Nanobody designs against a Lacimicrobium BLUF domain-containing protein

The target was a BLUF domain-containing protein from Lacimicrobium: MTQQRLYQLIYISDATGPVTQTILDDIAIQAKIYNAGVQITGRLLATDKHFIQVLEGGKGEVEALMGKISEDKRHHNLRILSRGPVVGREFSQWSMGVKGYLDEQEQQDMIQILNMYGANHSYSEEQVEALYFLIQKA

The starting nanobody, numbered sequentially rather than by an antibody scheme, was: QVQLVESGGGLVQAGGSLRLSCAASRSTTPIYIMGWYRQAPGKQRELVADITSGGKTTYADSVKGRFTIARDNAKNTAYLQMNSLKPEDTAVYYCNAVLSGIDREELWGQGTQVTVSS

Computed backbone of the complex, before any changes:
Amino acid sequence: MTQQRLYQLIYISDATGPVTQTILDDIAIQAKIYNAGVQITGRLLATDKHFIQVLEGGKGEVEALMGKISEDKRHHNLRILSRGPVVGREFSQWSMGVKGYLDEQEQQDMIQILNMYGANHSYSEEQVEALYFLIQKA
Amino acid sequence: QVQLVESGGGLVQAGGSLRLSCAASRSTTPIYIMGWYRQAPGKQRELVADITSGGKTTYADSVKGRFTIARDNAKNTAYLQMNSLKPEDTAVYYCNAVLSGIDREELWGQGTQVTVSS
Repeated sequence: MTQQRLYQLIYISDATGPVTQTILDDIAIQAKIYNAGVQITGRLLATDKHFIQVLEGGKGEVEALMGKISEDKRHHNLRILSRGPVVGREFSQWSMGVKGYLDEQEQQDMIQILNMYGANHSYSEEQVEALYFLIQKA
Repeated sequence: QVQLVESGGGLVQAGGSLRLSCAASRSTTPIYIMGWYRQAPGKQRELVADITSGGKTTYADSVKGRFTIARDNAKNTAYLQMNSLKPEDTAVYYCNAVLSGIDREELWGQGTQVTVSS
């Protein structure tokens, strides 16, 4: 049996308009259908201003999905924060776990943190590692 | 540029053991993953085992319980202990390394032949 190493990619993007729960619900439905078909798993976090996503799967499949994502008109200014081989699938429970941080009172600290990341133009390895931790725990 | 130097291959009878080593040259970029792939004639290259700098391991199902991977981070060296070898384990074994970083670079050794006779 052939066994391939997983590939992981993390990106941030800017929303074209205010992100709503309806937009997130649409994304979740579309992602579950597509990602299950190509064995991609991951997590998507969003504020009203930014999308932040981790994808894991086969390299060819992840790169093909990124082509589709980069053409999605709901966001722009996509910045890849990390990509490459990883050991072990971290988000195996979800074809895509979607979580919105859309101005709930209890979410204000996380909204501020995620929007701070989204406002940056470049990221240190320490910042990427910290963001990945947040994505894992969300 | 990081270089990978493999050693330890050879001819062994079925049921025997071999220990492969892969030493990476010194690098300013840390090495995230070290491991081995193998390729038998006419087959695709397949992952055998790998290990992260933090000690997380993955094994192919066909080698679980027989092969053990270990790593000495100070020496940038990985070891593959291959026990209870079978003729089906005959292949060229390639050391593989993945550098840390945002765009993680993958490196390959030249390969070492392992031949298991019946």

All structures and binding effects described here were predicted by computation, and none was measured.

Trial 1 made the mutation T52->N in the nanobody's CDR2, where threonine rested against target V87. Computed binding went up. Asparagine kept that contact, while binder L47 gained one with target R5 and binder E106 with target P85. The benefit may have come from a small shift in how the nanobody sat, since the contact at position 52 did not explain it. This design became the parent, the best so far and the basis for further mutations.

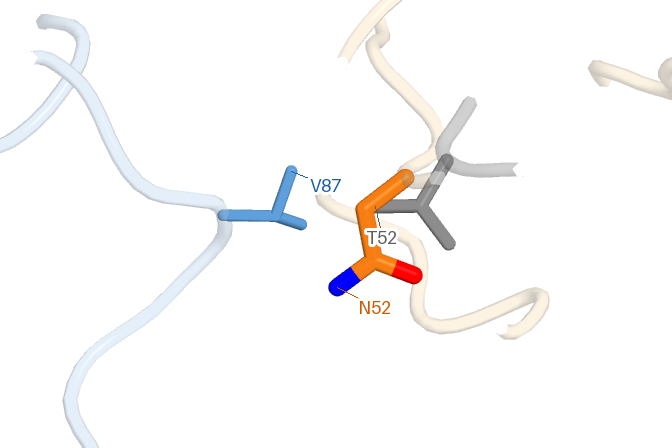
T52->N beside target V87, with the old side chain in gray, the new one in orange and target residues in blue. Throughout, dashed lines are the polar contacts of just the one model drawn; the discussion ignores those that don't recur across predictions.

Trial 2 combined G35->V in CDR1 with N96->S in CDR3. G35 only grazed target R5, whereas N96 hydrogen-bonded to it. The pair came out behind in the prediction and was dropped. V35 still only grazed R5, S96 made no steady contact, and binder Y37 and L47 lost their contacts with that arginine. Serine was probably too short to replace the amide's hydrogen bond, although valine's added bulk could also have contributed.

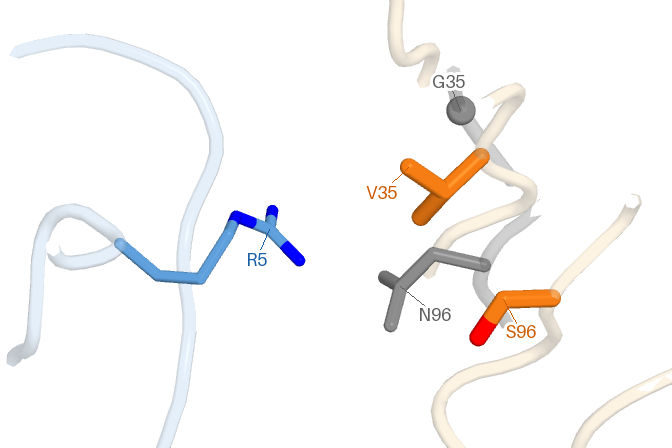
N96->S and G35->V around target R5.

Trial 3 paired Y59->M in CDR2 with R104->F in CDR3. Y59 brushed target Q3. R104 lay along the target strand, touching R83 and G84 and hydrogen-bonding to the backbone from R83 to P85. The result was a predicted gain, and both mutations entered the parent. M59 had no steady contact, while F104 lay against target G84 and P85 without the arginine's hydrogen bonds. Binder L47 picked up target Q4, though a few contacts elsewhere were lost. An aromatic ring plausibly suited the flat surface of a glycine and a proline, but this trial could not separate the two mutations.

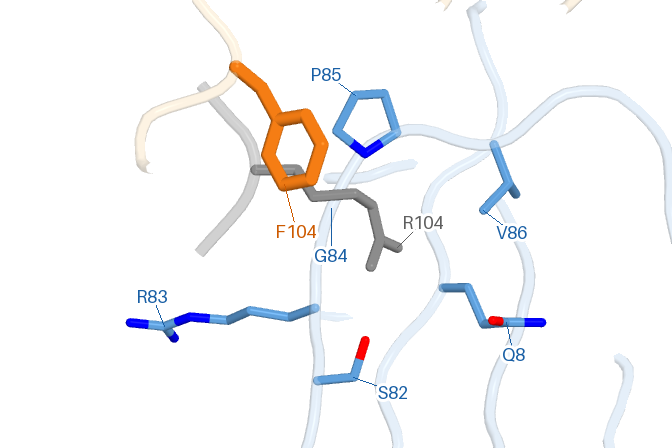
R104->F beside target R83, G84 and P85.

Trial 4 tested I33->F in CDR1, where isoleucine nestled among target R5, P85, V86 and V87. Computed binding fell sharply, and the parent was kept. The variant could not be placed on the target with confidence. A rigid phenyl ring was probably the wrong size and shape for the space that isoleucine filled.

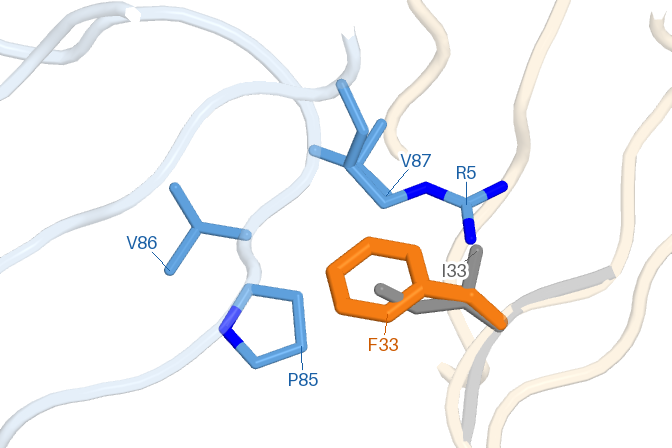
I33->F laid onto the parent's pose, with target R5, P85, V86 and V87.

Trial 5 introduced D50->T in CDR2 and F104->P in CDR3. D50 formed a salt bridge with target R5 and touched V87, while F104 covered target G84 and P85. Together the mutations were predicted to weaken binding greatly, and neither was kept. No reliable complex emerged. Threonine removed the charge facing R5, and proline removed the aromatic ring while constraining the loop, so either could have been responsible.

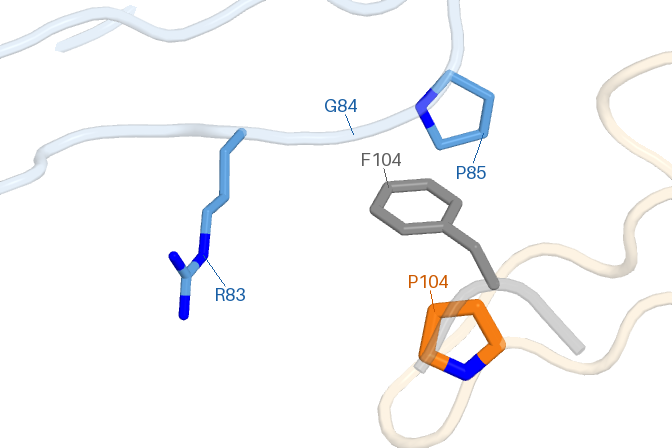
F104->P laid onto the parent's pose, near target R83, G84 and P85.

Trial 6 made the single mutation N96->V, replacing the CDR3 amide that hydrogen-bonded to target R5. The variant was expected to be a much weaker binder and was set aside. Its placement on the target was uncertain. Valine's side chain cannot accept a hydrogen bond, so this result, alongside the earlier serine, suggested that R5 needed a polar partner with asparagine's reach.

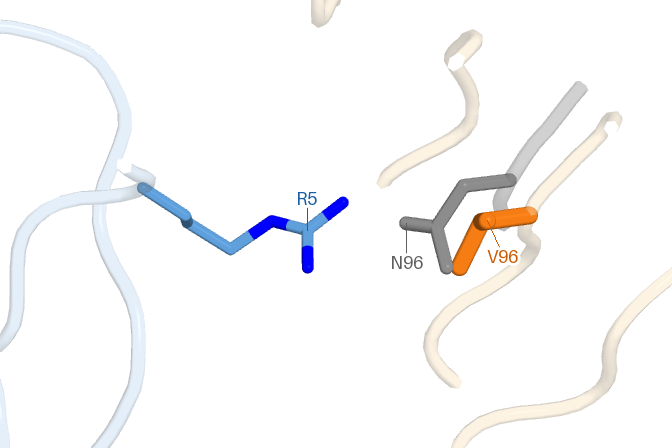
N96->V next to target R5.

Trial 7 changed two CDR2 residues, D50->Y and T57->P. D50 was the salt-bridge partner of target R5, and T57 made only glancing contact with target V87. The predicted loss was large, leaving the parent unchanged. No dependable binding geometry was found. Tyrosine put a bulky, neutral ring in place of the acid, and proline may have distorted the CDR2 backbone; their shares were unresolved.

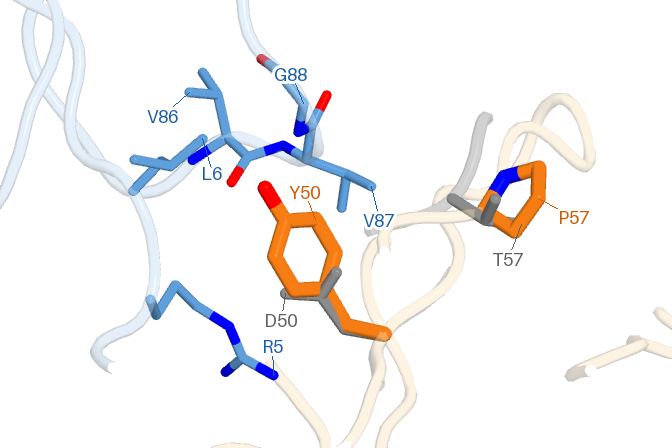
D50->Y and T57->P laid onto the parent's pose, near target R5, V87 and G88.

Trial 8 combined N52->Y with a return to the starting residue, F104->R. N52 touched target V87, and F104 lay over target G84 and P85. This variant came out far behind in the prediction and was discarded. There was no trustworthy model of the complex. Arginine had been compatible with a bound structure in earlier designs, which made crowding by tyrosine near V87 a reasonable suspicion, though it was not tested alone.

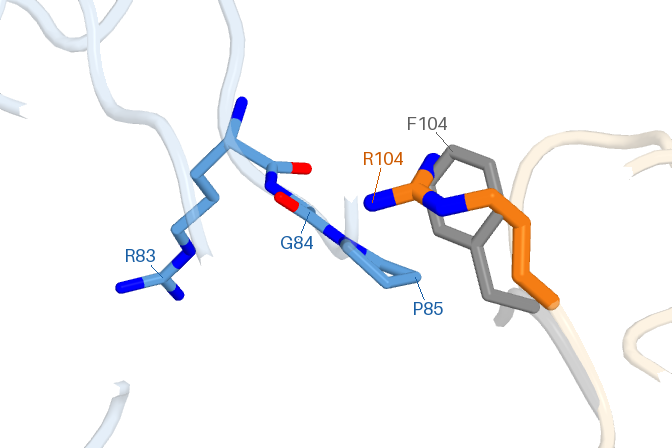
F104->R laid onto the parent's pose, with target R83, G84 and P85.

Trial 9 made the neighbouring CDR2 mutations T58->D and M59->S. T58 hydrogen-bonded to the backbone of target G88, and M59 had no steady partner. The pair was predicted to strengthen binding and was carried forward. D58 sat against G88 without that hydrogen bond, S59 lightly touched target Q3, and binder K56 regained a hydrogen bond to the backbone of target V87 that had been lost in trial 3. CDR2 may have settled better against the target loop, but neither mutation could be credited individually.

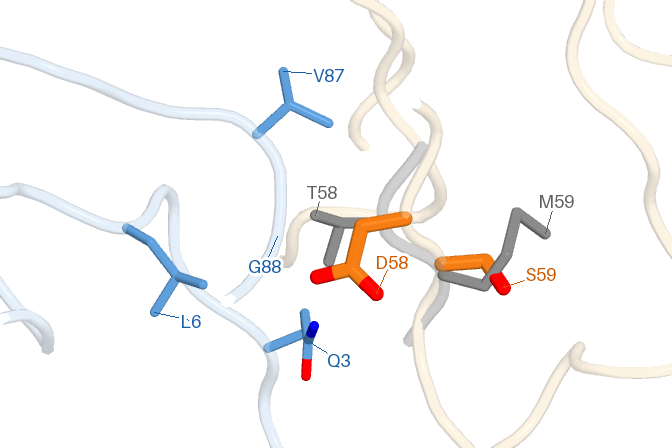
T58->D and M59->S near target Q3, V87 and G88.

Trial 10 tested F104->R alone, removing the ring from target G84 and P85. Computed binding went down, so phenylalanine stayed. Arginine restored the hydrogen bonds to the target backbone from R83 to P85, and binder I102 added a backbone bond with R83. However, binder Y32 lost its hydrogen bond to target P85, I33 lost contact with target R5, and D58 with target G88. With position 104 isolated, the prediction favored phenylalanine despite its fewer hydrogen bonds, perhaps because the ring fitted the strand while letting CDR1 and CDR2 stay seated.

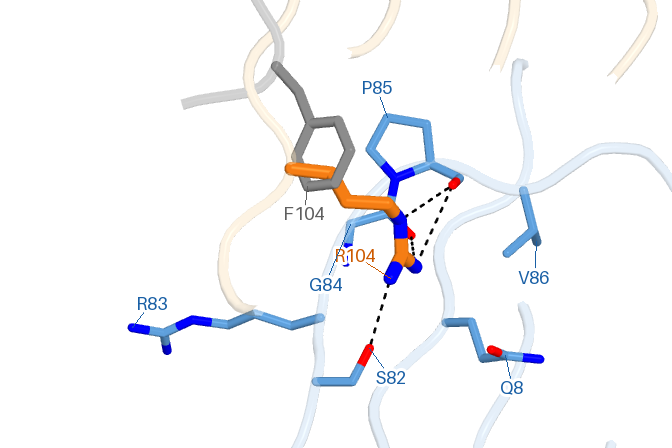
F104->R along target R83, G84 and P85.

Trial 11 paired Y32->W in CDR1 with K56->R in CDR2. Y32 hydrogen-bonded to the backbone of target P85. K56 formed a salt bridge with target E90, hydrogen-bonded to the backbone of V87, and touched V87 and G88. Predicted binding was essentially unchanged, and the parent was retained. W32 kept the bond to P85. R56 kept the salt bridge and contact with V87, but lost the backbone bond and contact with G88. Both mutations preserved the character of the side chain, which probably explained the tolerance.

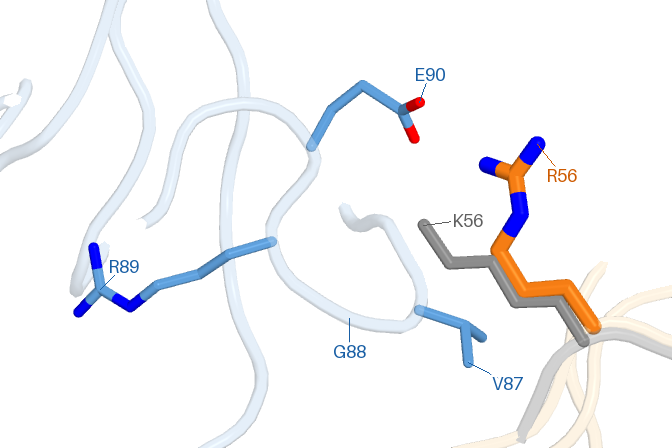
K56->R beside target V87, G88, R89 and E90.

Trial 12 combined I33->W with K56->E. I33 filled the space among target R5 and P85 to V87, and K56 paired with target E90. The outcome was a large predicted loss, and both were rejected. The model gave no convincing arrangement of the two proteins. Tryptophan was even larger than the phenylalanine tried at position 33, and glutamate would likely repel E90, so there were two plausible causes.

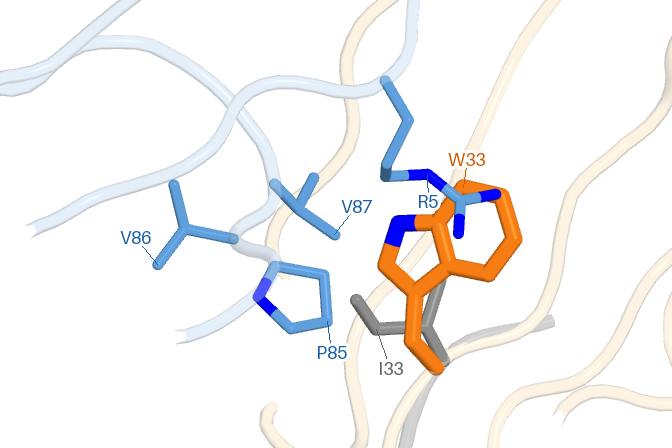
I33->W laid onto the parent's pose, among target R5, P85, V86 and V87.

Trial 13 made K56->R by itself, at the lysine that touched target V87 and G88 and bridged to E90. It came out level with the parent in the prediction, and lysine remained. Arginine kept the salt bridge and hydrogen-bonded to the backbone of both V87 and R89, while losing contact with G88. The extra bond brought no clear benefit, suggesting that either long, positive side chain could serve here.

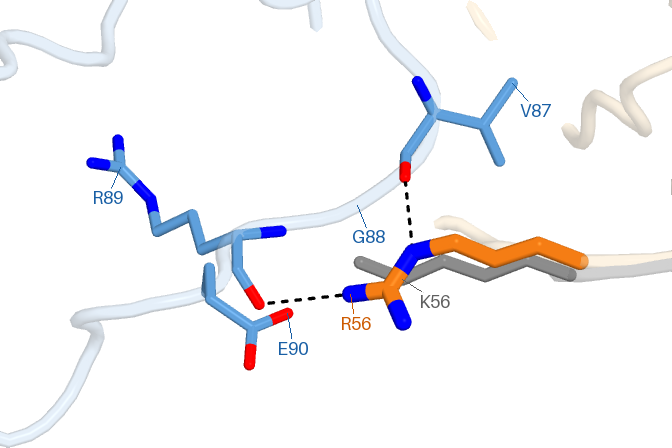
K56->R with target V87, G88, R89 and E90.

Trial 14 introduced I33->P and T57->V. I33 contacted target R5 and P85 to V87, while T57 merely skimmed target V87. Computed binding dropped steeply, and the parent stood. The bound position could not be established. Valine is close to threonine in shape, so proline seemed the likelier cause, since it would fill less of the space and could disturb the CDR1 backbone. The pairing left that unproven.

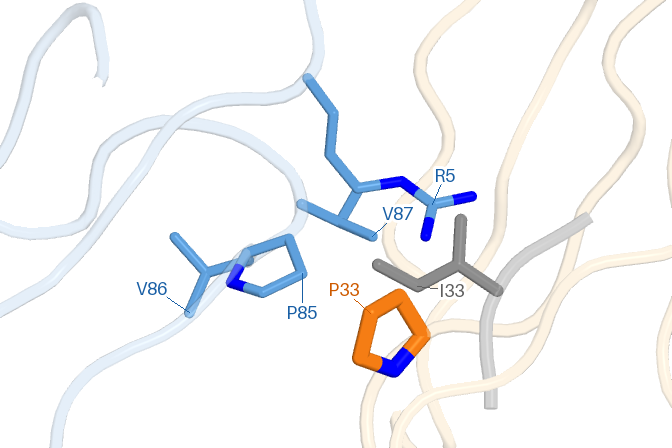
I33->P beside target R5, P85, V86 and V87.

Trial 15 paired I33->T, again at the residue facing target R5 and P85 to V87, with D58->E, where aspartate rested on target G88. This design was expected to be a far weaker binder and was not kept. It had no well-defined placement on the target. Threonine retained isoleucine's branching but was smaller and more polar, probably a poor match for the proline and valines. The longer acid at position 58 may also have mattered.

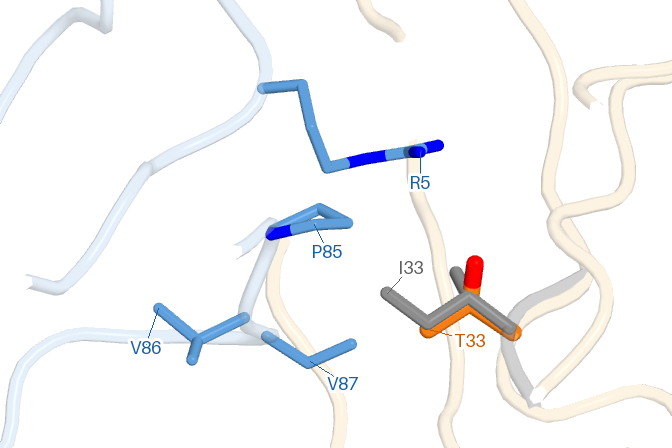
I33->T laid onto the parent's pose, with target R5, P85, V86 and V87.

Trial 16 made Y32->P and D58->I. Y32 hydrogen-bonded to the backbone of target P85, and D58 touched target G88. The combination was predicted to weaken binding severely and was dropped. No credible complex was available to show why. Proline probably removed the bond to P85 and restricted CDR1, while isoleucine replaced a charged group with a hydrophobic one; either could have contributed.

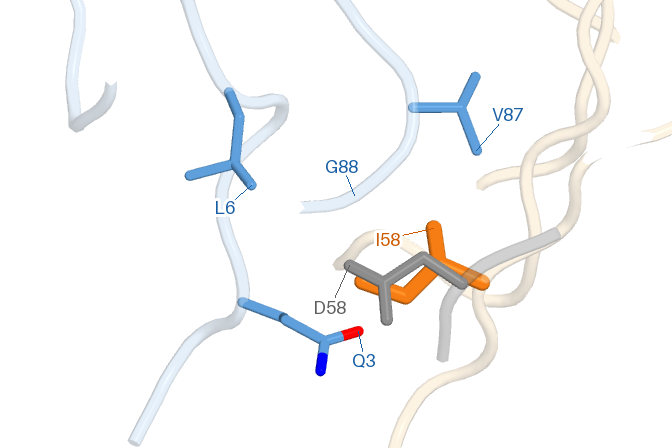
D58->I near target Q3, L6, V87 and G88.

Trial 17 combined D50->S with N52->W. Both original residues touched target V87, and D50 also held the salt bridge to target R5. The variant finished far behind in the prediction, so the parent was kept. Its binding orientation was unresolved. The result echoed earlier trials that removed the acid at position 50 or put a large ring at position 52, although neither kind of change was ever isolated.

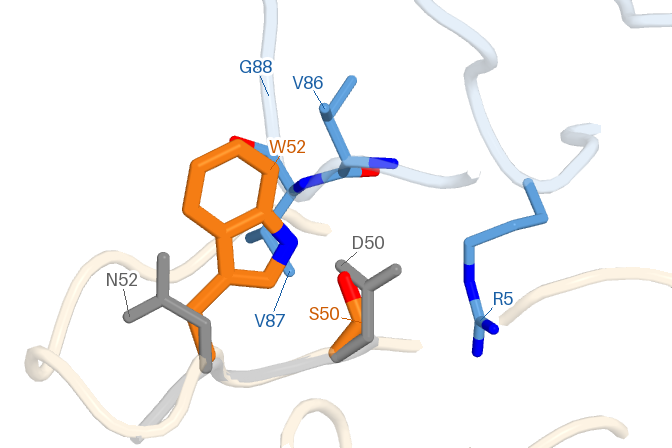
N52->W and D50->S laid onto the parent's pose, near target R5, V86, V87 and G88.

The best design overall came from trial 9 and differed from the start by T52->N, T58->D, Y59->S and R104->F. It was expected to be a much stronger binder than the starting nanobody, with moderate confidence in its modelled interface.

Its sequence was: QVQLVESGGGLVQAGGSLRLSCAASRSTTPIYIMGWYRQAPGKQRELVADINSGGKTDSADSVKGRFTIARDNAKNTAYLQMNSLKPEDTAVYYCNAVLSGIDFEELWGQGTQVTVSS

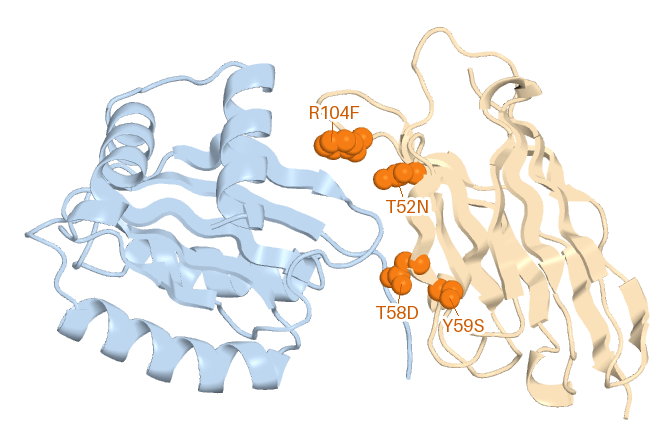
The whole final complex, with the target in pale blue, the nanobody in pale orange and the side chains that differ from the start as orange spheres.

The predictions favored a binder that held target R5 and the stretch from G84 to E90 together. At R5, they favored an acid at binder position 50 and asparagine at 96. Against target P85 to V87, they favored isoleucine at 33, and over G84 and P85, phenylalanine rather than arginine at 104. The evidence was most direct for positions 33, 96 and 104, each of which was mutated alone.

Along the target loop, the predictions favored asparagine over threonine at binder position 52 and accepted lysine or arginine at 56, opposite target E90. D58 and S59 were favored as a pair. Tyrosine, or tryptophan in its one paired test, supplied a hydrogen bond from position 32 to target P85. Binder framework residues L47 and A60 met target Q3, but were never varied.

The predictions argued most clearly against phenylalanine at binder position 33 and valine at 96. Large predicted losses also accompanied every other replacement of I33, removal of the acid at 50, large rings at 52, a negative charge at 56, glutamate or isoleucine at 58, and every proline introduced. Those mutations came in pairs, so they marked choices to approach cautiously rather than individually established causes.